The binder covers a patch on the cyclophilin TM1367-like domain-containing protein from Nitrososphaerota. At its centre is a helical stretch with exposed phenylalanine, tyrosine and proline side chains. The largely nonpolar N-terminus lies alongside, and arginines and lysines line the rim.

Target sequence: MLMRSLSRIPIRVEFERVGEYQGEFVRFYAPITVQQLLKLLPIEGAAARWDYAIYFQIDLRRGAEREVKQVKAGDILYWPPSQYLVIAYKDAIPPAQMVKVGRLKGDLSKLQNLRPGARVRITKLE

Starting minibinder, 90 residues: PLSEDEREYKRVEVIEIALRAVGLRAVEMYKAGVELTLDVINDVIEELTKEAFKASGMKSQYDLNLIISDGKYFVKDEWDEFLRFVKEAA

The binder meets this surface with helices 1 and 3. Its Val12, Ile15, Leu19 and Phe74 gather around target Phe28, while its acidic side chains pair with the basic rim. All structures and binding effects described here come from computation, not measurement. Each mutant is made from, and compared with, the best design so far, called the template.

## Mutant 1: I15S/E78Y

In the starting design, binder Ile15 on helix 1 rests against target Phe28, and binder Glu78 on helix 3 forms a salt bridge with target Arg27. Replacing both is predicted to weaken binding, so the template stays. The mutant cannot be placed reliably on the target. Either a lost nonpolar contact or a lost charge pair could be responsible.

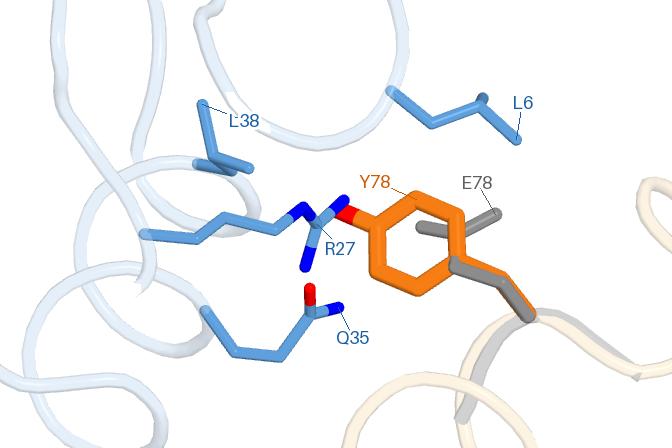
E78Y overlaid on the template's pose near target Leu6, Arg27, Gln35 and Leu38, with the old side chain gray, the new one orange and target residues blue. The close-ups each come from a single predicted structure, whose polar contacts are dashed; the text follows the consensus of the predictions, so the two can differ.

## Mutant 2: F85K

Phe85, late in binder helix 3, touches target Leu2. Lysine here gives a predicted loss and is dropped. There is no dependable model of this complex, but a charged side chain is probably a poor partner for the target's leucine.

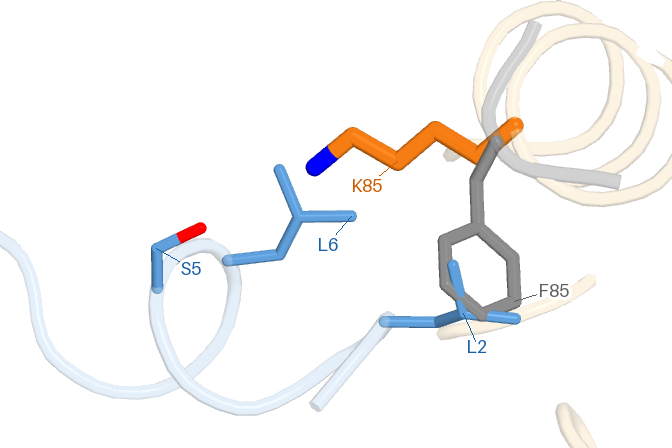
F85K beside target Leu2, Ser5 and Leu6.

## Mutant 3: D77T

Binder Asp77, on helix 3, lies against target Gln35 and hydrogen bonds to it. With threonine, predicted affinity is lower, and the template is unchanged. The binding geometry becomes uncertain. Threonine branches at its beta carbon and tends to sit poorly in helices, which may be the cost.

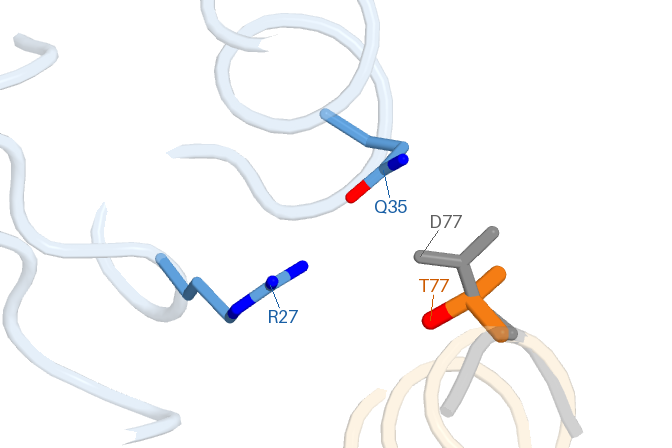
D77T overlaid on the template's pose, with target Arg27 and Gln35.

## Mutant 4: D5Y/L66Q

Asp5 on binder helix 1 pairs with target Lys72, and Leu66 on helix 3 leans on target Arg66. The double substitution leaves predicted affinity about the same and is not adopted. Tyr5 now lies against Lys72, and Gln66 still meets Arg66. Both positions seem to have some latitude, although opposing effects could be cancelling.

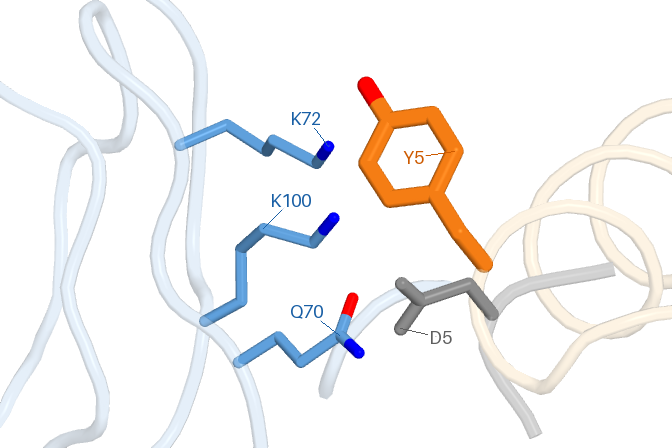
D5Y with target Gln70, Lys72 and Lys100.

## Mutant 5: D77N

Binder Asp77, the hydrogen-bond partner of target Gln35, now becomes its neutral amide counterpart. This is a predicted gain, and the mutant becomes the template. Asn77 makes no persistent contact with the target, so contacts do not explain the result. Threonine also removes the charge yet fares worse, so if neutrality helps, the shape of the side chain presumably matters too.

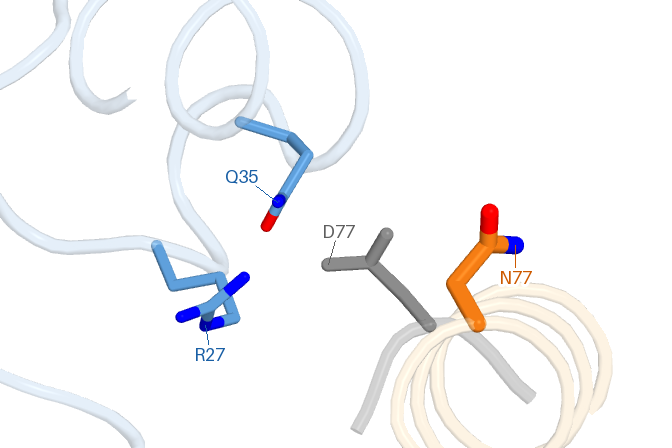
D77N near target Arg27 and Gln35.

## Mutant 6: D70L

Asp70 on binder helix 3 sits against target Phe28 and Pro31 while forming a salt bridge with Arg66. Leucine is predicted to destabilize the complex, and aspartate stays. No trustworthy binding mode emerges. Leucine has a roughly similar shape but cannot pair with arginine, which suggests that the carboxylate matters.

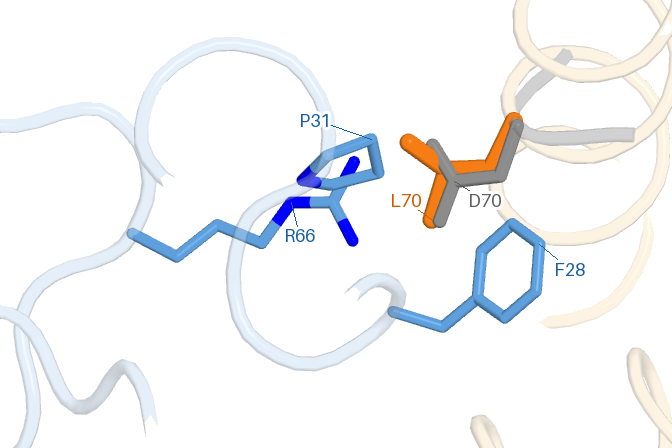
D70L overlaid on the template's pose, with target Phe28, Pro31 and Arg66.

## Mutant 7: R20E

This substitution reverses the charge of Arg20, a residue on binder helix 1 with no lasting target contact. It is predicted to strengthen binding and joins D77N in the template. Glu20 lies against target Met1 and Leu2 and hydrogen bonds to the backbone of Leu2 and Met3. Elsewhere, binder Glu16, Glu78 and Phe85 gain packing against target Arg8, Arg27 and Leu6, respectively. A carboxylate can accept hydrogen bonds from backbone amides, as arginine's side chain cannot, and so probably anchors the target's N-terminus.

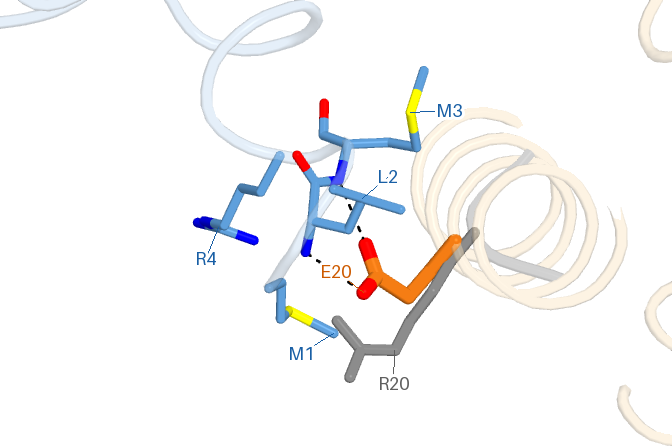
R20E with target Met1, Leu2, Met3 and Arg4.

## Mutant 8: L24E

A turn further along binder helix 1, Leu24 has no regular partner on the target. Glutamate makes no appreciable difference to predicted affinity, so leucine remains. Glu24 finds no partner either, which likely explains the indifference, though binder Glu16 loses its packing against target Arg8.

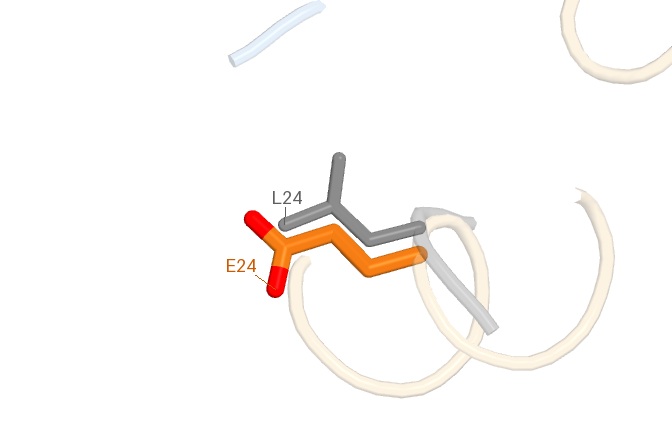
L24E, with no target residue close enough to draw.

## Mutant 9: Y9E/I15A

Both substitutions fall on binder helix 1, where Tyr9 has no consistent target contact and Ile15 touches target Phe28. The result is a large predicted gain, and both enter the template. Glu9 lies against target Tyr29, hydrogen bonds to it and forms a salt bridge with Lys100, while Ala15 still reaches Phe28. Binder Ala89 picks up target Leu2, though Glu16 gives up its bonds to target Arg4 and Ser7, and Glu81 leaves target Leu6. The new Glu9 interactions are a plausible cause, but neither substitution is tested alone.

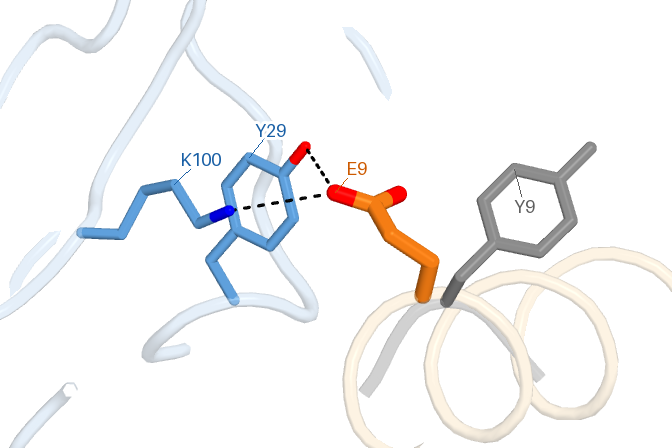
Y9E with target Tyr29 and Lys100.

## Mutant 10: Y73F

Binder Tyr73 on helix 3 covers target Pro31 and Ile32. Removing its hydroxyl is predicted to be about neutral, and the template keeps tyrosine. Phe73 covers the same residues, so the ring appears to do the work.

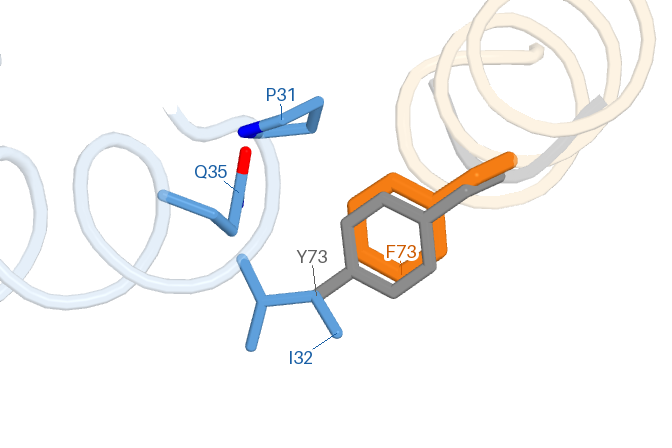
Y73F with target Pro31, Ile32 and Gln35.

## Mutant 11: L24V

In the current template, binder Leu24 just grazes target Leu2. With the smaller valine, predicted affinity is essentially level, and the substitution is set aside. Val24 also only brushes Leu2. Binder Glu16 regains its hydrogen bond to target Ser7, while Ala89 loses target Leu2. So marginal a contact at position 24 probably contributes little.

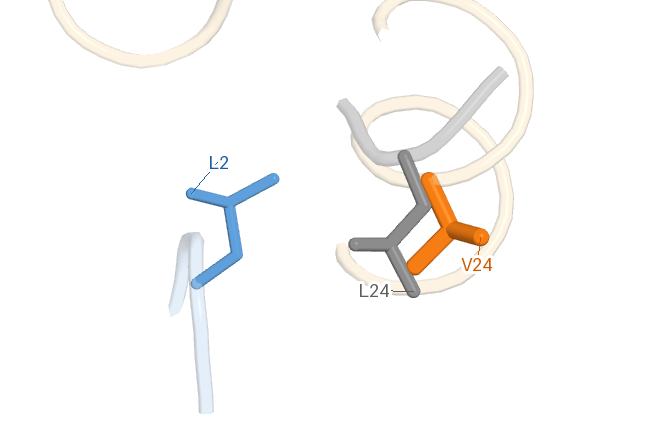
L24V beside target Leu2.

## Mutant 12: L24I/D70M

Binder Leu24 is at the fringe of target Leu2, whereas Asp70 engages target Phe28, Pro31 and Arg66. Predicted affinity is far lower for this pair, and neither is kept. Ile24 remains marginal, and Met70 holds on to Phe28 alone, without the salt bridge. Binder Glu8, Glu16 and Leu66 also lose contacts with target Lys100, Ser7 and Arg66, respectively. Given D70L and the neutral results at position 24, losing Asp70 is the likelier cause, although the pair does not isolate it.

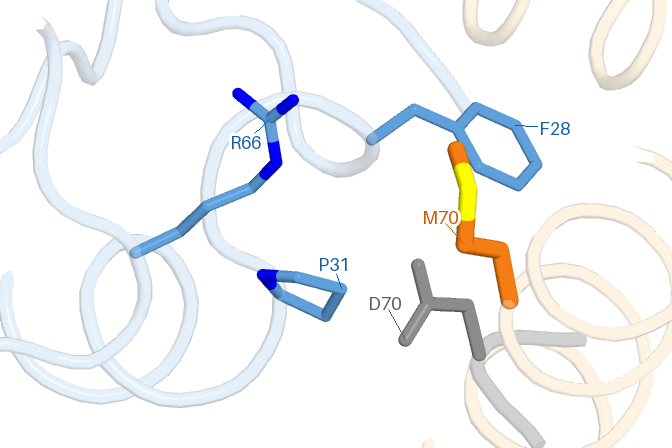
D70M with target Phe28, Pro31 and Arg66.

## Mutant 13: L24Y

Here an aromatic ring replaces binder Leu24, which skims target Leu2. Predicted binding hardly moves, and the template stands. Tyr24 makes fuller contact with Leu2, but binder Phe85 and Ala89 both lose it, so one contact may simply replace others. Binder Arg11 also moves away from the like charge of target Arg66, with no net benefit apparent.

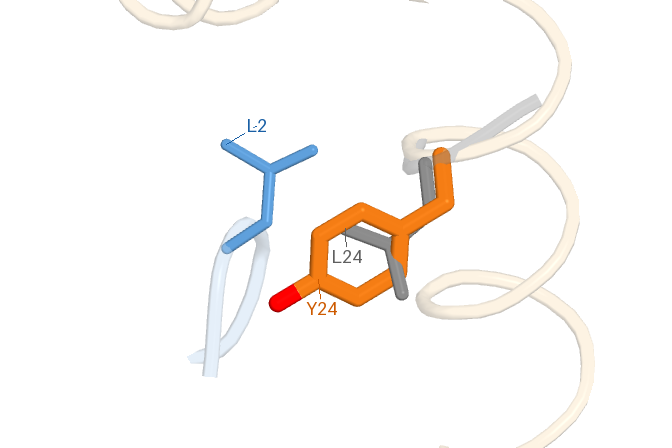
L24Y beside target Leu2.

## Mutant 14: D5E/F85L

Binder Asp5 pairs with target Lys72, and Phe85 by now spans target Leu2, Met3 and Leu6. Together these conservative substitutions are predicted to weaken binding, and they are discarded. Glu5 keeps the salt bridge and adds packing against Lys72, while Leu85 reaches only Met3 and Leu6. Binder Glu81 gains target Leu6, and Glu78 loses a hydrogen bond to target Gln35. Reduced nonpolar coverage at position 85 would fit with F85K, but D5E may contribute.

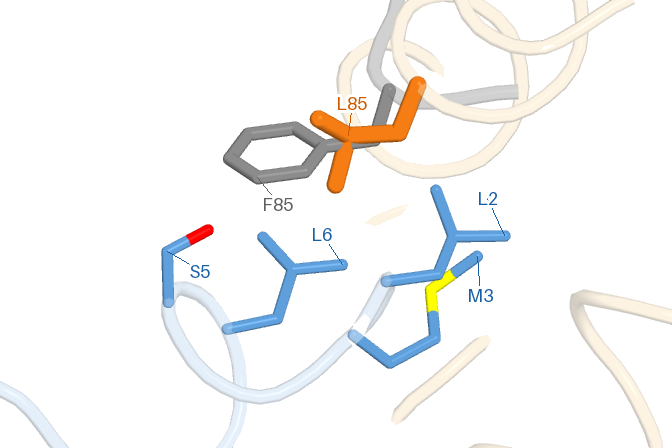
F85L with target Leu2, Met3, Ser5 and Leu6.

## Mutant 15: E78W

Binder Glu78 lies along target Arg27, forms a salt bridge with it and hydrogen bonds to Gln35. Tryptophan brings a large predicted loss, so glutamate stays. Trp78 still touches Arg27 and bonds to Gln35, but the charge pair is gone, and contacts shift around the target's N-terminal segment. Aromatic bulk seems unable to stand in for the acid, a reading consistent with the mutant containing E78Y.

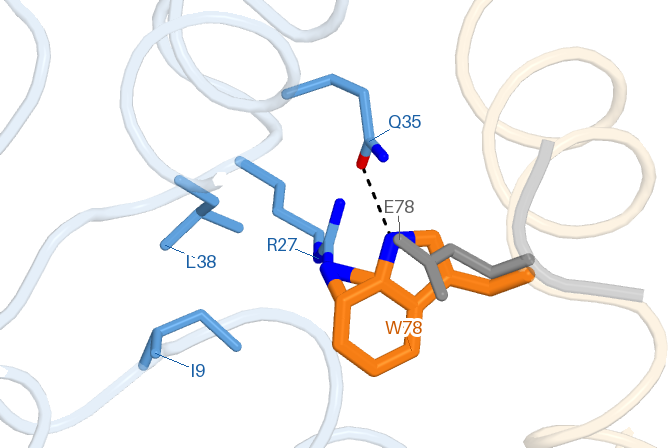
E78W with target Ile9, Arg27, Gln35 and Leu38.

## Mutant 16: L66W

Binder Leu66 rests on target Arg66. Enlarging it to tryptophan is predicted to destabilize the complex, and leucine is retained. Trp66 still meets Arg66, and binder Arg11 is no longer close to that arginine, so the contacts offer no clear explanation. The rigid ring may be harder to accommodate than leucine or glutamine.

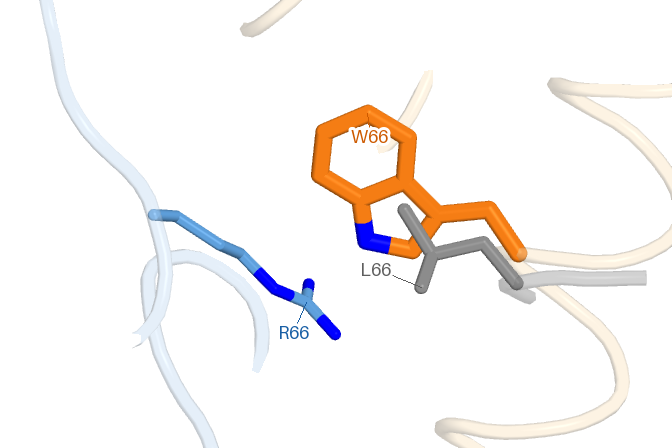
L66W beside target Arg66.

## Mutant 17: E8L

Glu8 on binder helix 1 forms a salt bridge with target Lys100. With leucine, predicted affinity is higher, and this mutant becomes the template. Leu8 settles against target Tyr29, and binder Asp5 gains contact with target Val68 and Lys69, including a hydrogen bond to the Lys69 backbone. Because binder Glu9 also pairs with Lys100, the acid at position 8 may be dispensable, leaving nonpolar packing more useful.

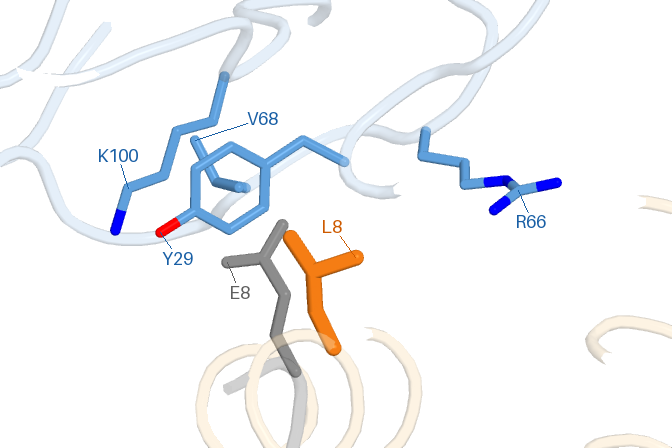
E8L with target Tyr29, Arg66, Val68 and Lys100.

## The best design

The best design of the series is mutant 17, carrying E8L/Y9E/I15A/R20E/D77N. Its predicted affinity is far higher than that of the start, and its interface is modelled with confidence.

Final sequence: PLSEDERLEKRVEVAEIALEAVGLRAVEMYKAGVELTLDVINDVIEELTKEAFKASGMKSQYDLNLIISDGKYFVKNEWDEFLRFVKEAA

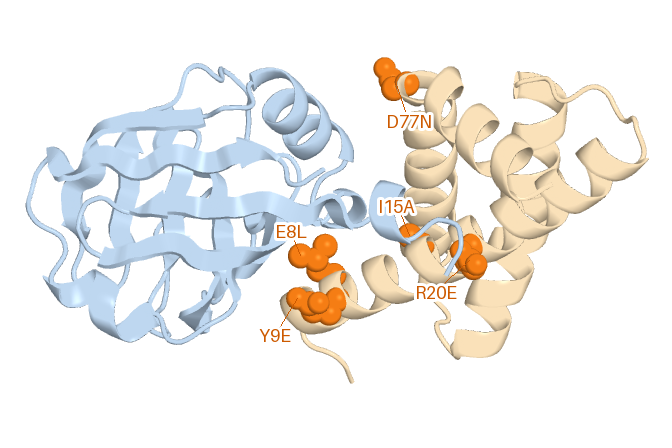
The whole final complex, with the target pale blue, the binder pale orange and the side chains that differ from the start as orange spheres.

## What this target wants

The predictions favor a nonpolar centre ringed by well-placed acids. Binder Leu8, Val12, Ala15, Leu19 and Phe74 cover target Phe28 and Tyr29, although positions 12, 19 and 74 are never varied. Either tyrosine or phenylalanine at binder position 73 suits target Pro31 and Ile32, and phenylalanine is the preferred residue tried at 85, against target Met3 and Leu6.

Around that centre, the models favor binder Asp70 facing target Arg66, Glu78 facing target Arg27, and Glu20 at the target's N-terminal backbone. Binder Glu9, facing target Tyr29 and Lys100, is favored together with Ala15. Acids are not preferred everywhere: asparagine does better at 77, as does leucine at 8 with Glu9 present.

On the binder, the predictions argue against hydrophobic or aromatic replacements for the acids at 70 and 78, and against lysine at 85, threonine at 77 and tryptophan at 66. Position 24, at the edge of the interface, accepts glutamate, valine or tyrosine with no clear predicted gain or loss.